# A minibinder against an actinomycete SCP2 domain

The binder covered a mostly helical surface of an SCP2 sterol-binding domain-containing protein from Actinomycetes. There, a tryptophan and several aliphatic side chains formed a nonpolar patch, bordered by an arginine and an aspartate.

Target sequence: MEALGRWGTPLLATGRGDDVFQPRWLTLALPALLRGATAEPPVELGIETDGLRMVLRIDEDGPHVFVRPDDQPETLLIAPPDVVVGFAAGTISPDQAATAGELRGDPDVLRAVFDITSRRHP

Starting binder, 88 residues: SSRRERYLDLAEALAENPSLPDELSDEEIAAAIEVLVEELRQSKVLAEGEKDGKLSFVFQREGRPPRELTVPESSPFASILRALEARQ

This is the structural model for those sequences.
Amino acid sequence: MEALGRWGTPLLATGRGDDVFQPRWLTLALPALLRGATAEPPVELGIETDGLRMVLRIDEDGPHVFVRPDDQPETLLIAPPDVVVGFAAGTISPDQAATAGELRGDPDVLRAVFDITSRRHP
Amino acid sequence: SSRRERYLDLAEALAENPSLPDELSDEEIAAAIEVLVEELRQSKVLAEGEKDGKLSFVFQREGRPPRELTVPESSPFASILRALEARQ
């Protein structure tokens, strides 16, 4: 399945010369999309996309993303990068993200992150 | 504001070439992305197009000239732009 054009194609189903994913970019872009989001108590969501595992943590100081392949939270969203980006931007709902990808663990964690994202105002 | 414009220019370069060289620090890249996201959030998307395998957005912050950003459809920035446009 090709979601959002060819960006969402699971694992290298087709060779694309210009679609090399940069893990560094995503770990920097997700906190920018979530700028202004805070949570108390902290919320953690594991994210796996294109073979990269990371942890999104939102606490009193804001959003943080760590590359942490071995120590993942119980709740893990596995989804193509465009689904992860849309979810972080608040334009893809928890149900849409879980349907387009795979959710392991507690759906309430996914909703909590979405609610924080949807309510942030500068 | 000249710092902001430099970061907008850098963000546009990152969008057009996601393999941008490693000599940039994480802080510089993050600042550029944050400036672009904030600019897009405070802008109205005037037009969206697609040509030659690239996605093009024209956006305008009130009181400023329009800017155009063109990215490959396969770029991670295409997802950011689509997501931010959908919020409008």
């Amino acid at each position: 399945m090709e979601a959002l054009g060819r960006w969402g194609t699971p694992l290298l189903a087709t060779g694309r010369g210009d679609d090399v994913f940069q893990p560094r970019w995503l770990t920097l872009a997700l906190p920018a999309l979530l700028r202004g989001a805070t949570a108390e108590p902290p919320v953690e969501l594991g994210i796996e996309t294109d073979g990269l595992r990371m942890v999104l943590r939102i606490d009193e100081d804001g959003p943080h993303v760590f590359v942490r392949p071995d120590d993942q939270p119980e709740t893990l969203l596995i989804a193509p990068p465009d689904v992860v980006v849309g979810f972080a931007a608040g334009t893809i709902s928890p149900d849409q993200a879980a349907t387009a990808g795979e959710l392991r663990g507690d759906p309430d964690v996914l909703r909590a992150v979405f609610d924080i994202t949807s309510r942030r105002h500068p | 504001s000249s710092r902001r414009e430099r970061y907008l220019d850098l963000a546009e370069a990152l969008a057009e070439n996601p393999s941008l060289p490693d000599e940039l620090s994480d802080e510089e890249i993050a600042a550029a992305i944050e400036v672009l996201v904030e600019e897009l959030r405070q802008s109205k998307v005037l037009a969206e197009g697609e040509k030659d395998g690239k996605l093009s957005f024209v956006f305008q912050r009130e009181g400023r000239p329009p800017r155009e950003l063109t990215v490959p459809e396969s770029s991670p920035f295409a997802s950011i732009l689509r997501a931010l446009e959908a919020r409008q």

At the start, binder helix 3 lay against target Arg24, Leu28, Ala29 and Ala32, while helix 4 reached target Trp25, Leu33, Asp82 and Val85. All structures and outcomes here were computed, and none was measured at the bench.

## The nonpolar patch and its borders

The first variant changed binder leucine 24 to glutamate and serine 79 to threonine. Leu24 had made a backbone hydrogen bond to target Arg24, and Ser79 had rested against target Asp82 and Val85. Predicted binding was about unchanged, so the starting sequence remained the working design. In a shifted pose, Glu24 only grazed Arg24, while Thr79 kept the serine's partners, as might be expected of another small hydroxyl side chain.

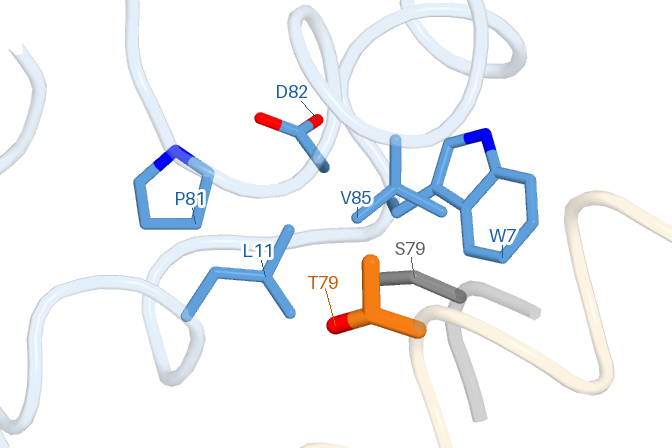
Serine 79 to threonine, with the old side chain gray, the new one orange, and target residues including Pro81, Asp82 and Val85 blue. In every panel, a dashed line is a polar contact in that particular model; the text goes by what most predictions agree on, which may be fewer bonds.

Binder isoleucine 80, which touched target Leu33 and Val85, went to glutamate. The prediction marked this as probably a far worse binder, and it was dropped. No reliable pose emerged; a likely cause was the cost of burying a charge among nonpolar side chains.

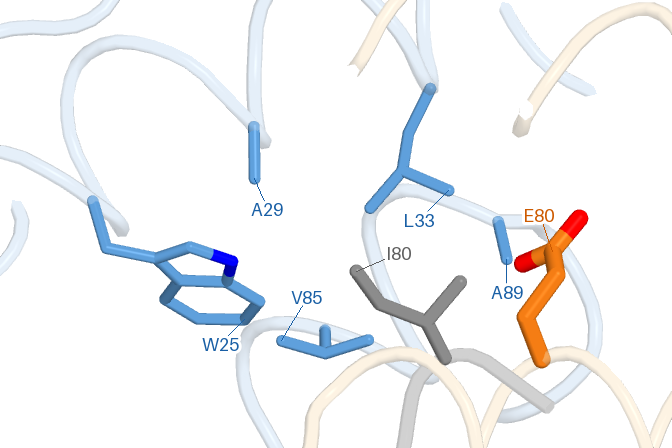
Isoleucine 80 to glutamate, laid onto the earlier pose near target Trp25, Leu33 and Val85.

Isoleucine 33 to methionine replaced a binder residue seated on target Leu28 and Ala29. This variant was expected to bind less tightly than the working design and was set aside. Met33 met target Trp25 instead, and the binder moved: its Pro18 gained a backbone hydrogen bond to Trp25, and its Asp22 lost a salt bridge to target Arg24. The flexible, unbranched chain may have fitted the site less well.

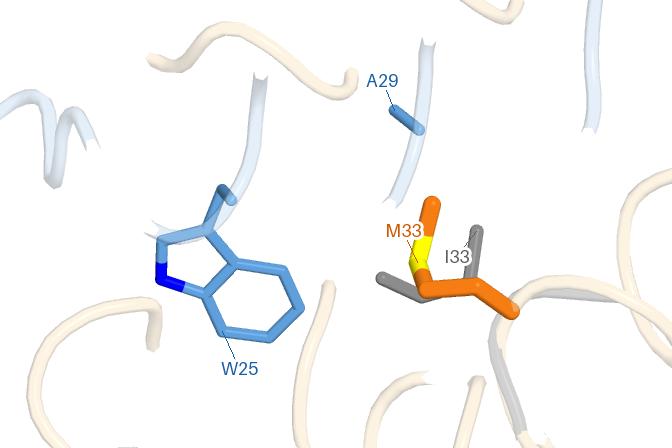
Isoleucine 33 to methionine near target Trp25 and Ala29, with the old binder laid onto the new pose.

## The periphery and the start of helix 4

Serine 74 to arginine altered a binder loop residue that skimmed target Asp19. The computed effect on binding was essentially none, and the swap was not kept. The pose shifted, but Arg74 only brushed target Asp19 and Phe21, apparently too loosely for its charge to matter.

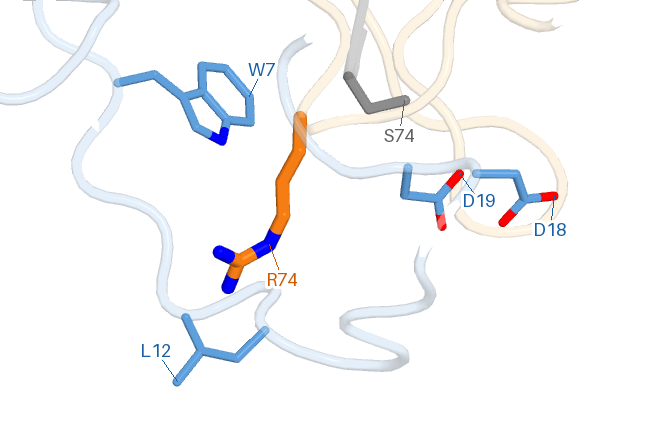
Serine 74 to arginine near target Asp18 and Asp19.

Lysine 44 to arginine fell on binder strand 1, where the lysine had no lasting target contact. The model read it as probably a better binder, and it became the working design. Arg44 had no steady partner either; the pose moved, and binder Asp22 lost its salt bridge to target Arg24. The contacts did not explain the gain.

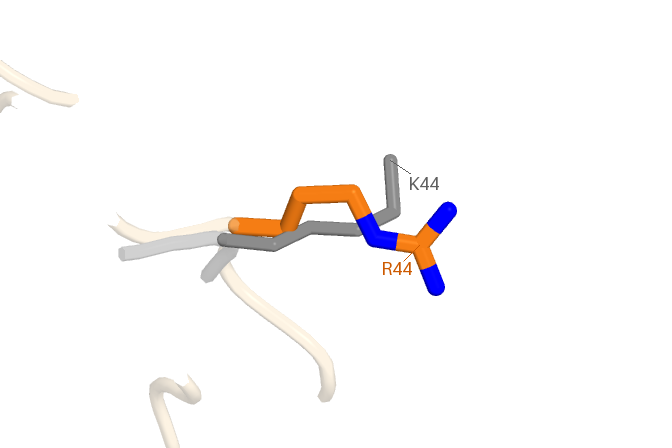
Lysine 44 to arginine, with no target residue close enough to draw.

Binder proline 76, which leaned on target Trp25, went to glutamate. The variant was predicted to bind far less tightly and was discarded. Glu76 lay against target Phe21 in an altered pose, where binder Ile29 reached Trp25 and binder Val37 left target Leu33. Proline's nonpolar ring probably suited the indole better than a carboxylate did.

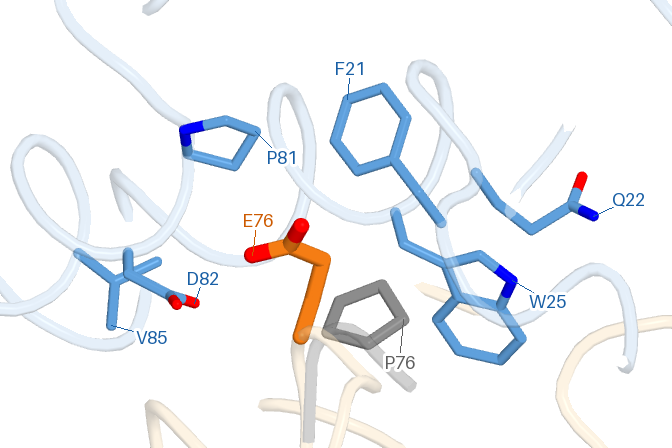
Proline 76 to glutamate near target Phe21, Gln22 and Trp25.

## Helices 1 and 2

The next variant paired alanine 15 to leucine with serine 19 to glutamate, at binder positions without stable target contacts. Predicted binding went down, and neither swap was kept. Leu15 reached target Trp25, Glu19 grazed target Gln22, and the pose shifted. The leucine may have disturbed the packing around Trp25, but the two effects could not be separated.

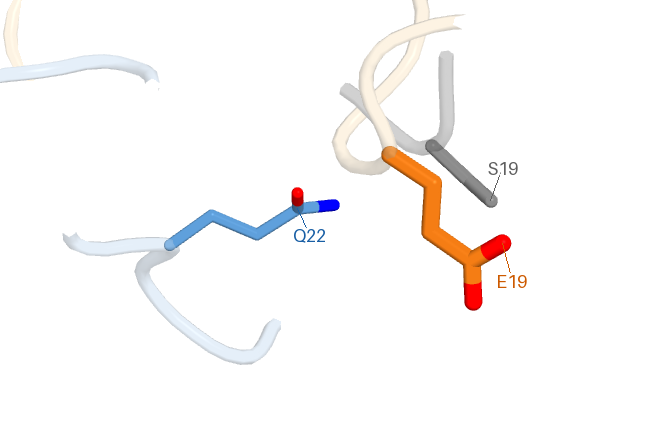
Serine 19 to glutamate near target Gln22, with the old binder laid onto the new pose.

Proline 21 to methionine changed another binder residue with no consistent partner. It was modelled as a likely better binder and joined Arg44 in the working design. As the pose adjusted, Met21 made a backbone hydrogen bond to target Arg24 and settled against both Arg24 and target Trp25. Its long nonpolar chain presumably covered surface that proline could not reach.

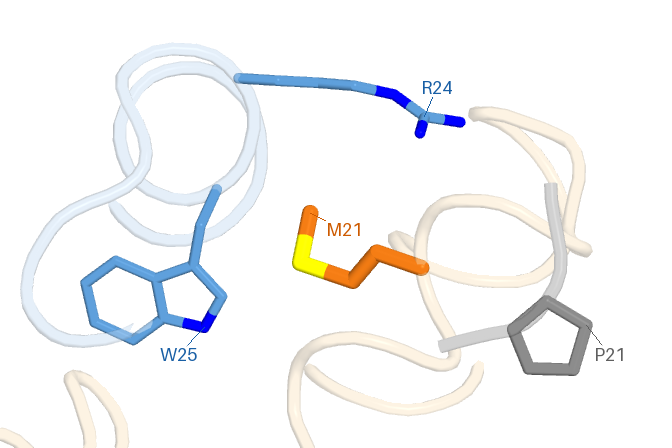
Proline 21 to methionine near target Arg24 and Trp25, with the old binder laid onto the new pose.

## In and around helices 3 and 4

Isoleucine 33 to valine came with valine 37 to isoleucine. Binder Ile33 had covered target Leu28, Ala29 and Ala32, and Val37 had touched target Leu33. The pair was expected to weaken binding and was dropped. Val33 met target Trp25 and Ala29, while Ile37 met Ala32 and Leu33. Moving bulk along the helix may have cost useful contact with Leu28, though neither swap was tested alone.

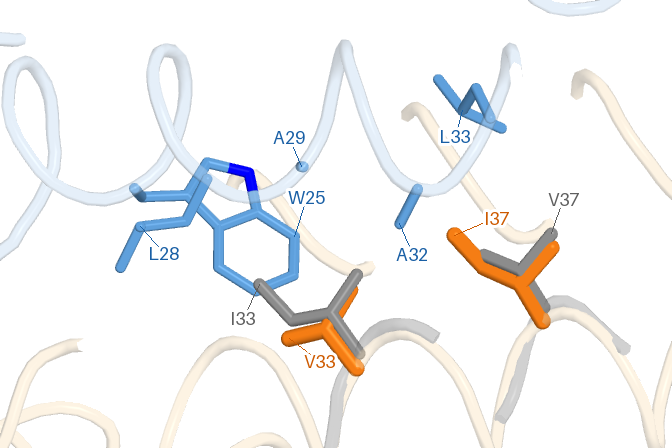
Isoleucine 33 to valine and valine 37 to isoleucine near target Trp25, Leu28, Ala29, Ala32 and Leu33.

Binder serine 75, a loop residue in faint contact with target Asp19, went to leucine. Computed binding moved downward, so the serine stayed. Leu75 found no steady partner, and the contacts gave little explanation; perhaps a polar residue suited this loop better.

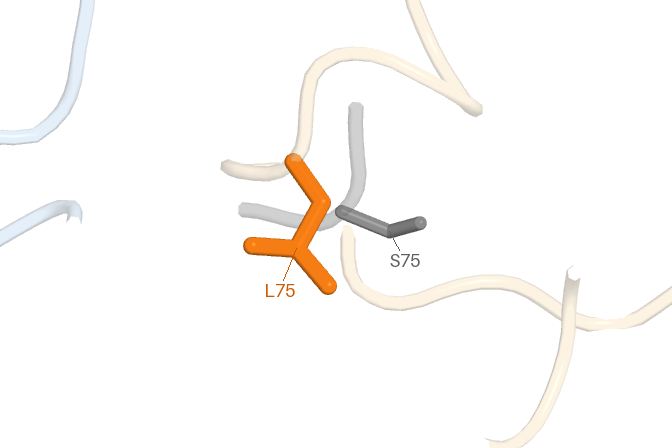
Serine 75 to leucine, with the old binder laid onto the new pose and no target residue near enough to draw.

Proline 18 to lysine was combined with serine 79 to leucine. Binder Pro18 had skimmed target Asp19, while Ser79 had hydrogen-bonded to target Asp82 and touched target Val85. The prediction indicated a probably better binder, and both swaps entered the working design. Lys18 only brushed target Gln22, whereas Leu79 spread over target Pro81, Asp82 and Val85; binder Ile33 also gained target Trp25. Broader packing plausibly outweighed the lost hydrogen bond, although this variant could not assign the credit.

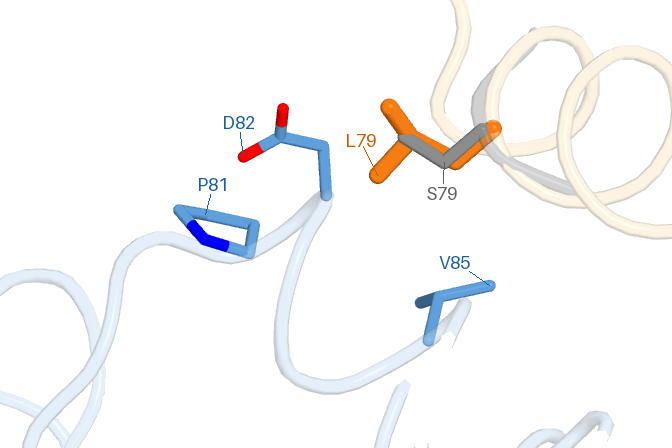
Serine 79 to leucine near target Pro81, Asp82 and Val85.

Isoleucine 29 to valine shortened a binder side chain resting on target Leu28. The variant was expected to bind about as well as the working design, which was left unchanged. Val29 still reached Leu28, and binder Pro76 picked up target Val20. The missing carbon seemed dispensable.

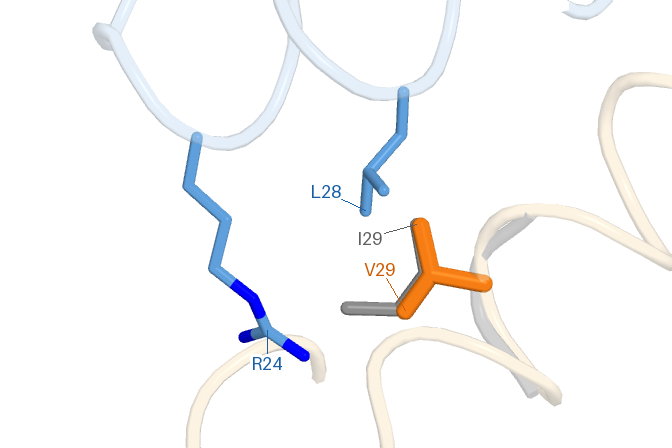
Isoleucine 29 to valine near target Arg24 and Leu28.

Valine 37 to alanine shortened a binder residue facing target Leu33. Predicted binding fell, and valine was retained. Ala37 scarcely reached Leu33, and binder Ile33 lost target Leu28, suggesting that the valine helped seat helix 3.

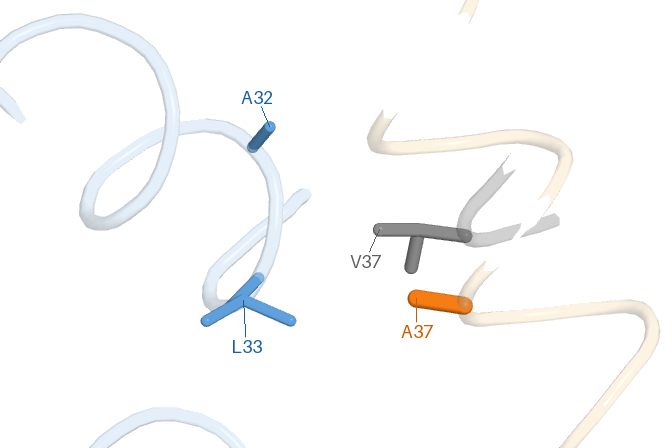
Valine 37 to alanine near target Ala32 and Leu33.

Binder leucine 79, lying across target Pro81, Asp82 and Val85, went to alanine. This was computed to be a likely worse binder and was not kept. Ala79 held Asp82 and Val85 but lost Pro81, while binder Lys18 and Pro76 gained target Asp18 and Phe21, respectively. This single swap supported a role for leucine's reach, which threonine had also lacked.

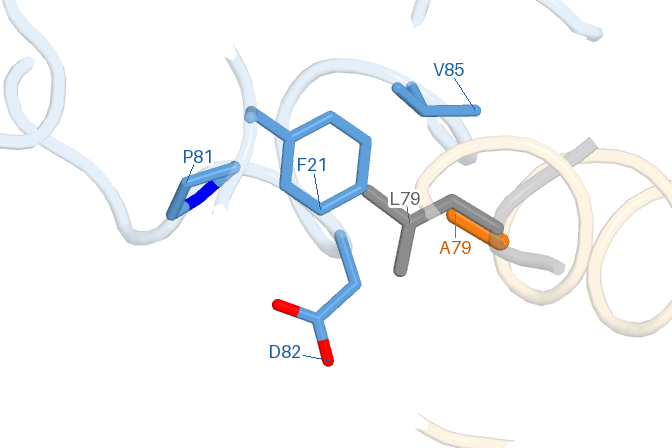
Leucine 79 to alanine near target Phe21, Pro81, Asp82 and Val85.

Isoleucine 33 to tryptophan enlarged a binder residue that by then touched target Trp25, Leu28, Ala29 and Ala32. The variant was predicted to bind much more weakly and was discarded. Trp33 kept all but Ala32. Binder Val37 and Pro76 gained target Ala32 and Val20, respectively, but binder Phe77 left Trp25 and Leu79 left target Val85. The bulky ring probably disrupted the seating of helix 4.

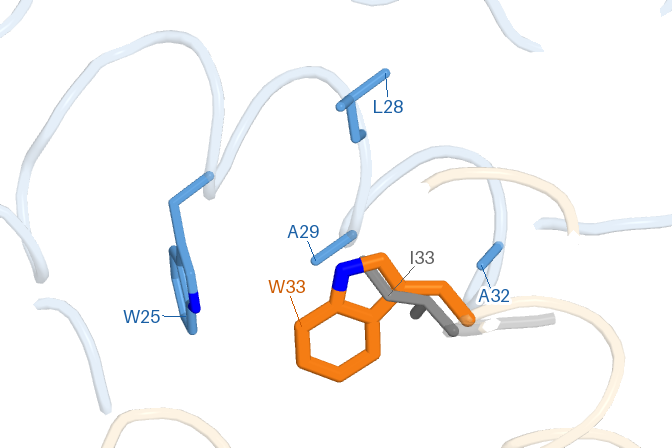
Isoleucine 33 to tryptophan near target Trp25, Leu28, Ala29 and Ala32.

## The charged residues of helix 3

Binder aspartate 26, which formed a salt bridge with target Arg24 and touched target Leu28, went to tyrosine. Modelled binding dropped sharply, and aspartate stayed. Tyr26 hardly reached Arg24. In the shifted pose, binder Ile33 lost target Ala29 and Ala32, and binder Arg41 lost its hydrogen bond to the target Ala89 backbone. New contacts from binder Val37 to target Ala32 and binder Leu84 to target Leu33 apparently could not replace the anchoring charge pair.

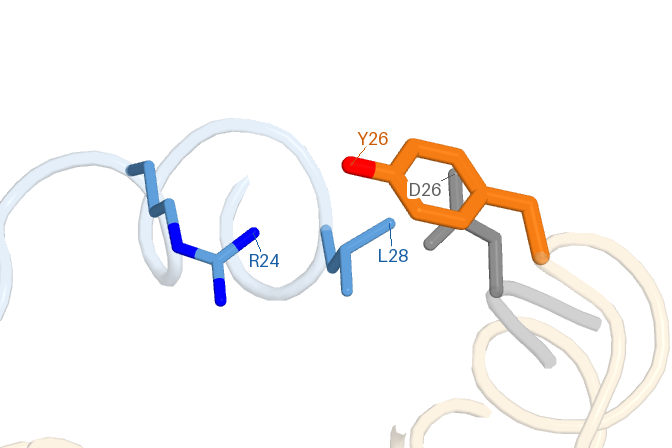
Aspartate 26 to tyrosine near target Arg24 and Leu28.

Aspartate 26 to glutamate was paired with arginine 41 to glutamine. Binder Asp26 had the same partners as before; Arg41 had hydrogen-bonded to the backbones of target Leu33 and Ala89 and to target His121, against which it also lay. The prediction pointed to a much poorer binder, and neither swap was kept. Glu26 merely grazed target Leu4, and Gln41 kept only the Leu33 bond. Binder Met21 and Leu24 let go of target Arg24, although binder Val37 and Ile80 gained target Ala32 and Leu33, respectively. The longer acid may have misfitted Arg24, and glutamine offered less reach and fewer donors, but neither cause was isolated.

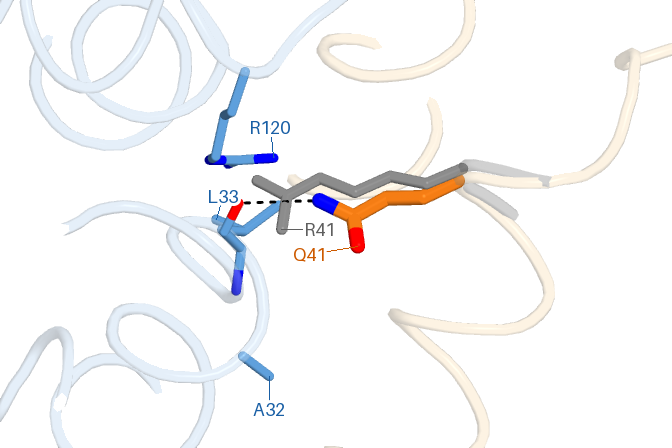
Arginine 41 to glutamine near target Ala32, Leu33 and Arg120, with the old binder laid onto the new pose.

## The whole interface

The best design carried lysine 44 to arginine, proline 21 to methionine, proline 18 to lysine and serine 79 to leucine. It was predicted to bind far better than the start, with a confidently modelled interface.

Final binder: SSRRERYLDLAEALAENKSLMDELSDEEIAAAIEVLVEELRQSRVLAEGEKDGKLSFVFQREGRPPRELTVPESSPFALILRALEARQ

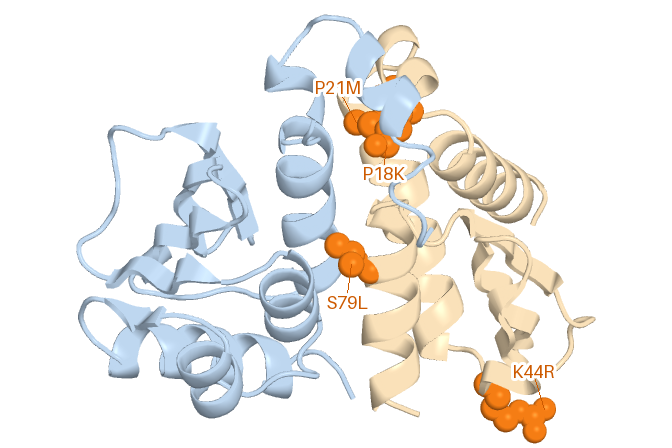
The final complex, with the target pale blue, the binder pale orange, and side chains that differ from the start as orange spheres.

The predictions favored a fitted nonpolar center with polar anchors on either side. Binder Asp26 paired with target Arg24, supported by backbone hydrogen bonds from binder Met21 and Leu24. On the other side, binder Arg41 and Arg87 hydrogen-bonded around target Ala89 and His121, though neither was swapped alone.

Between these anchors, the predictions favored binder Ile33 and Val37 over the target stretch from Trp25 to Leu33, and a leucine-sized side chain at binder position 79 reaching target Pro81. Target Trp25 was surrounded by nonpolar binder residues: Met21, Pro76, Phe77 and Ile80. Binder position 29 tolerated valine, while Arg44 helped for no evident reason. The swaps to avoid, by these predictions, were an acid at binder position 76 or 80, methionine or tryptophan at 33, alanine at 37 or 79, leucine at 75, and replacement of Asp26.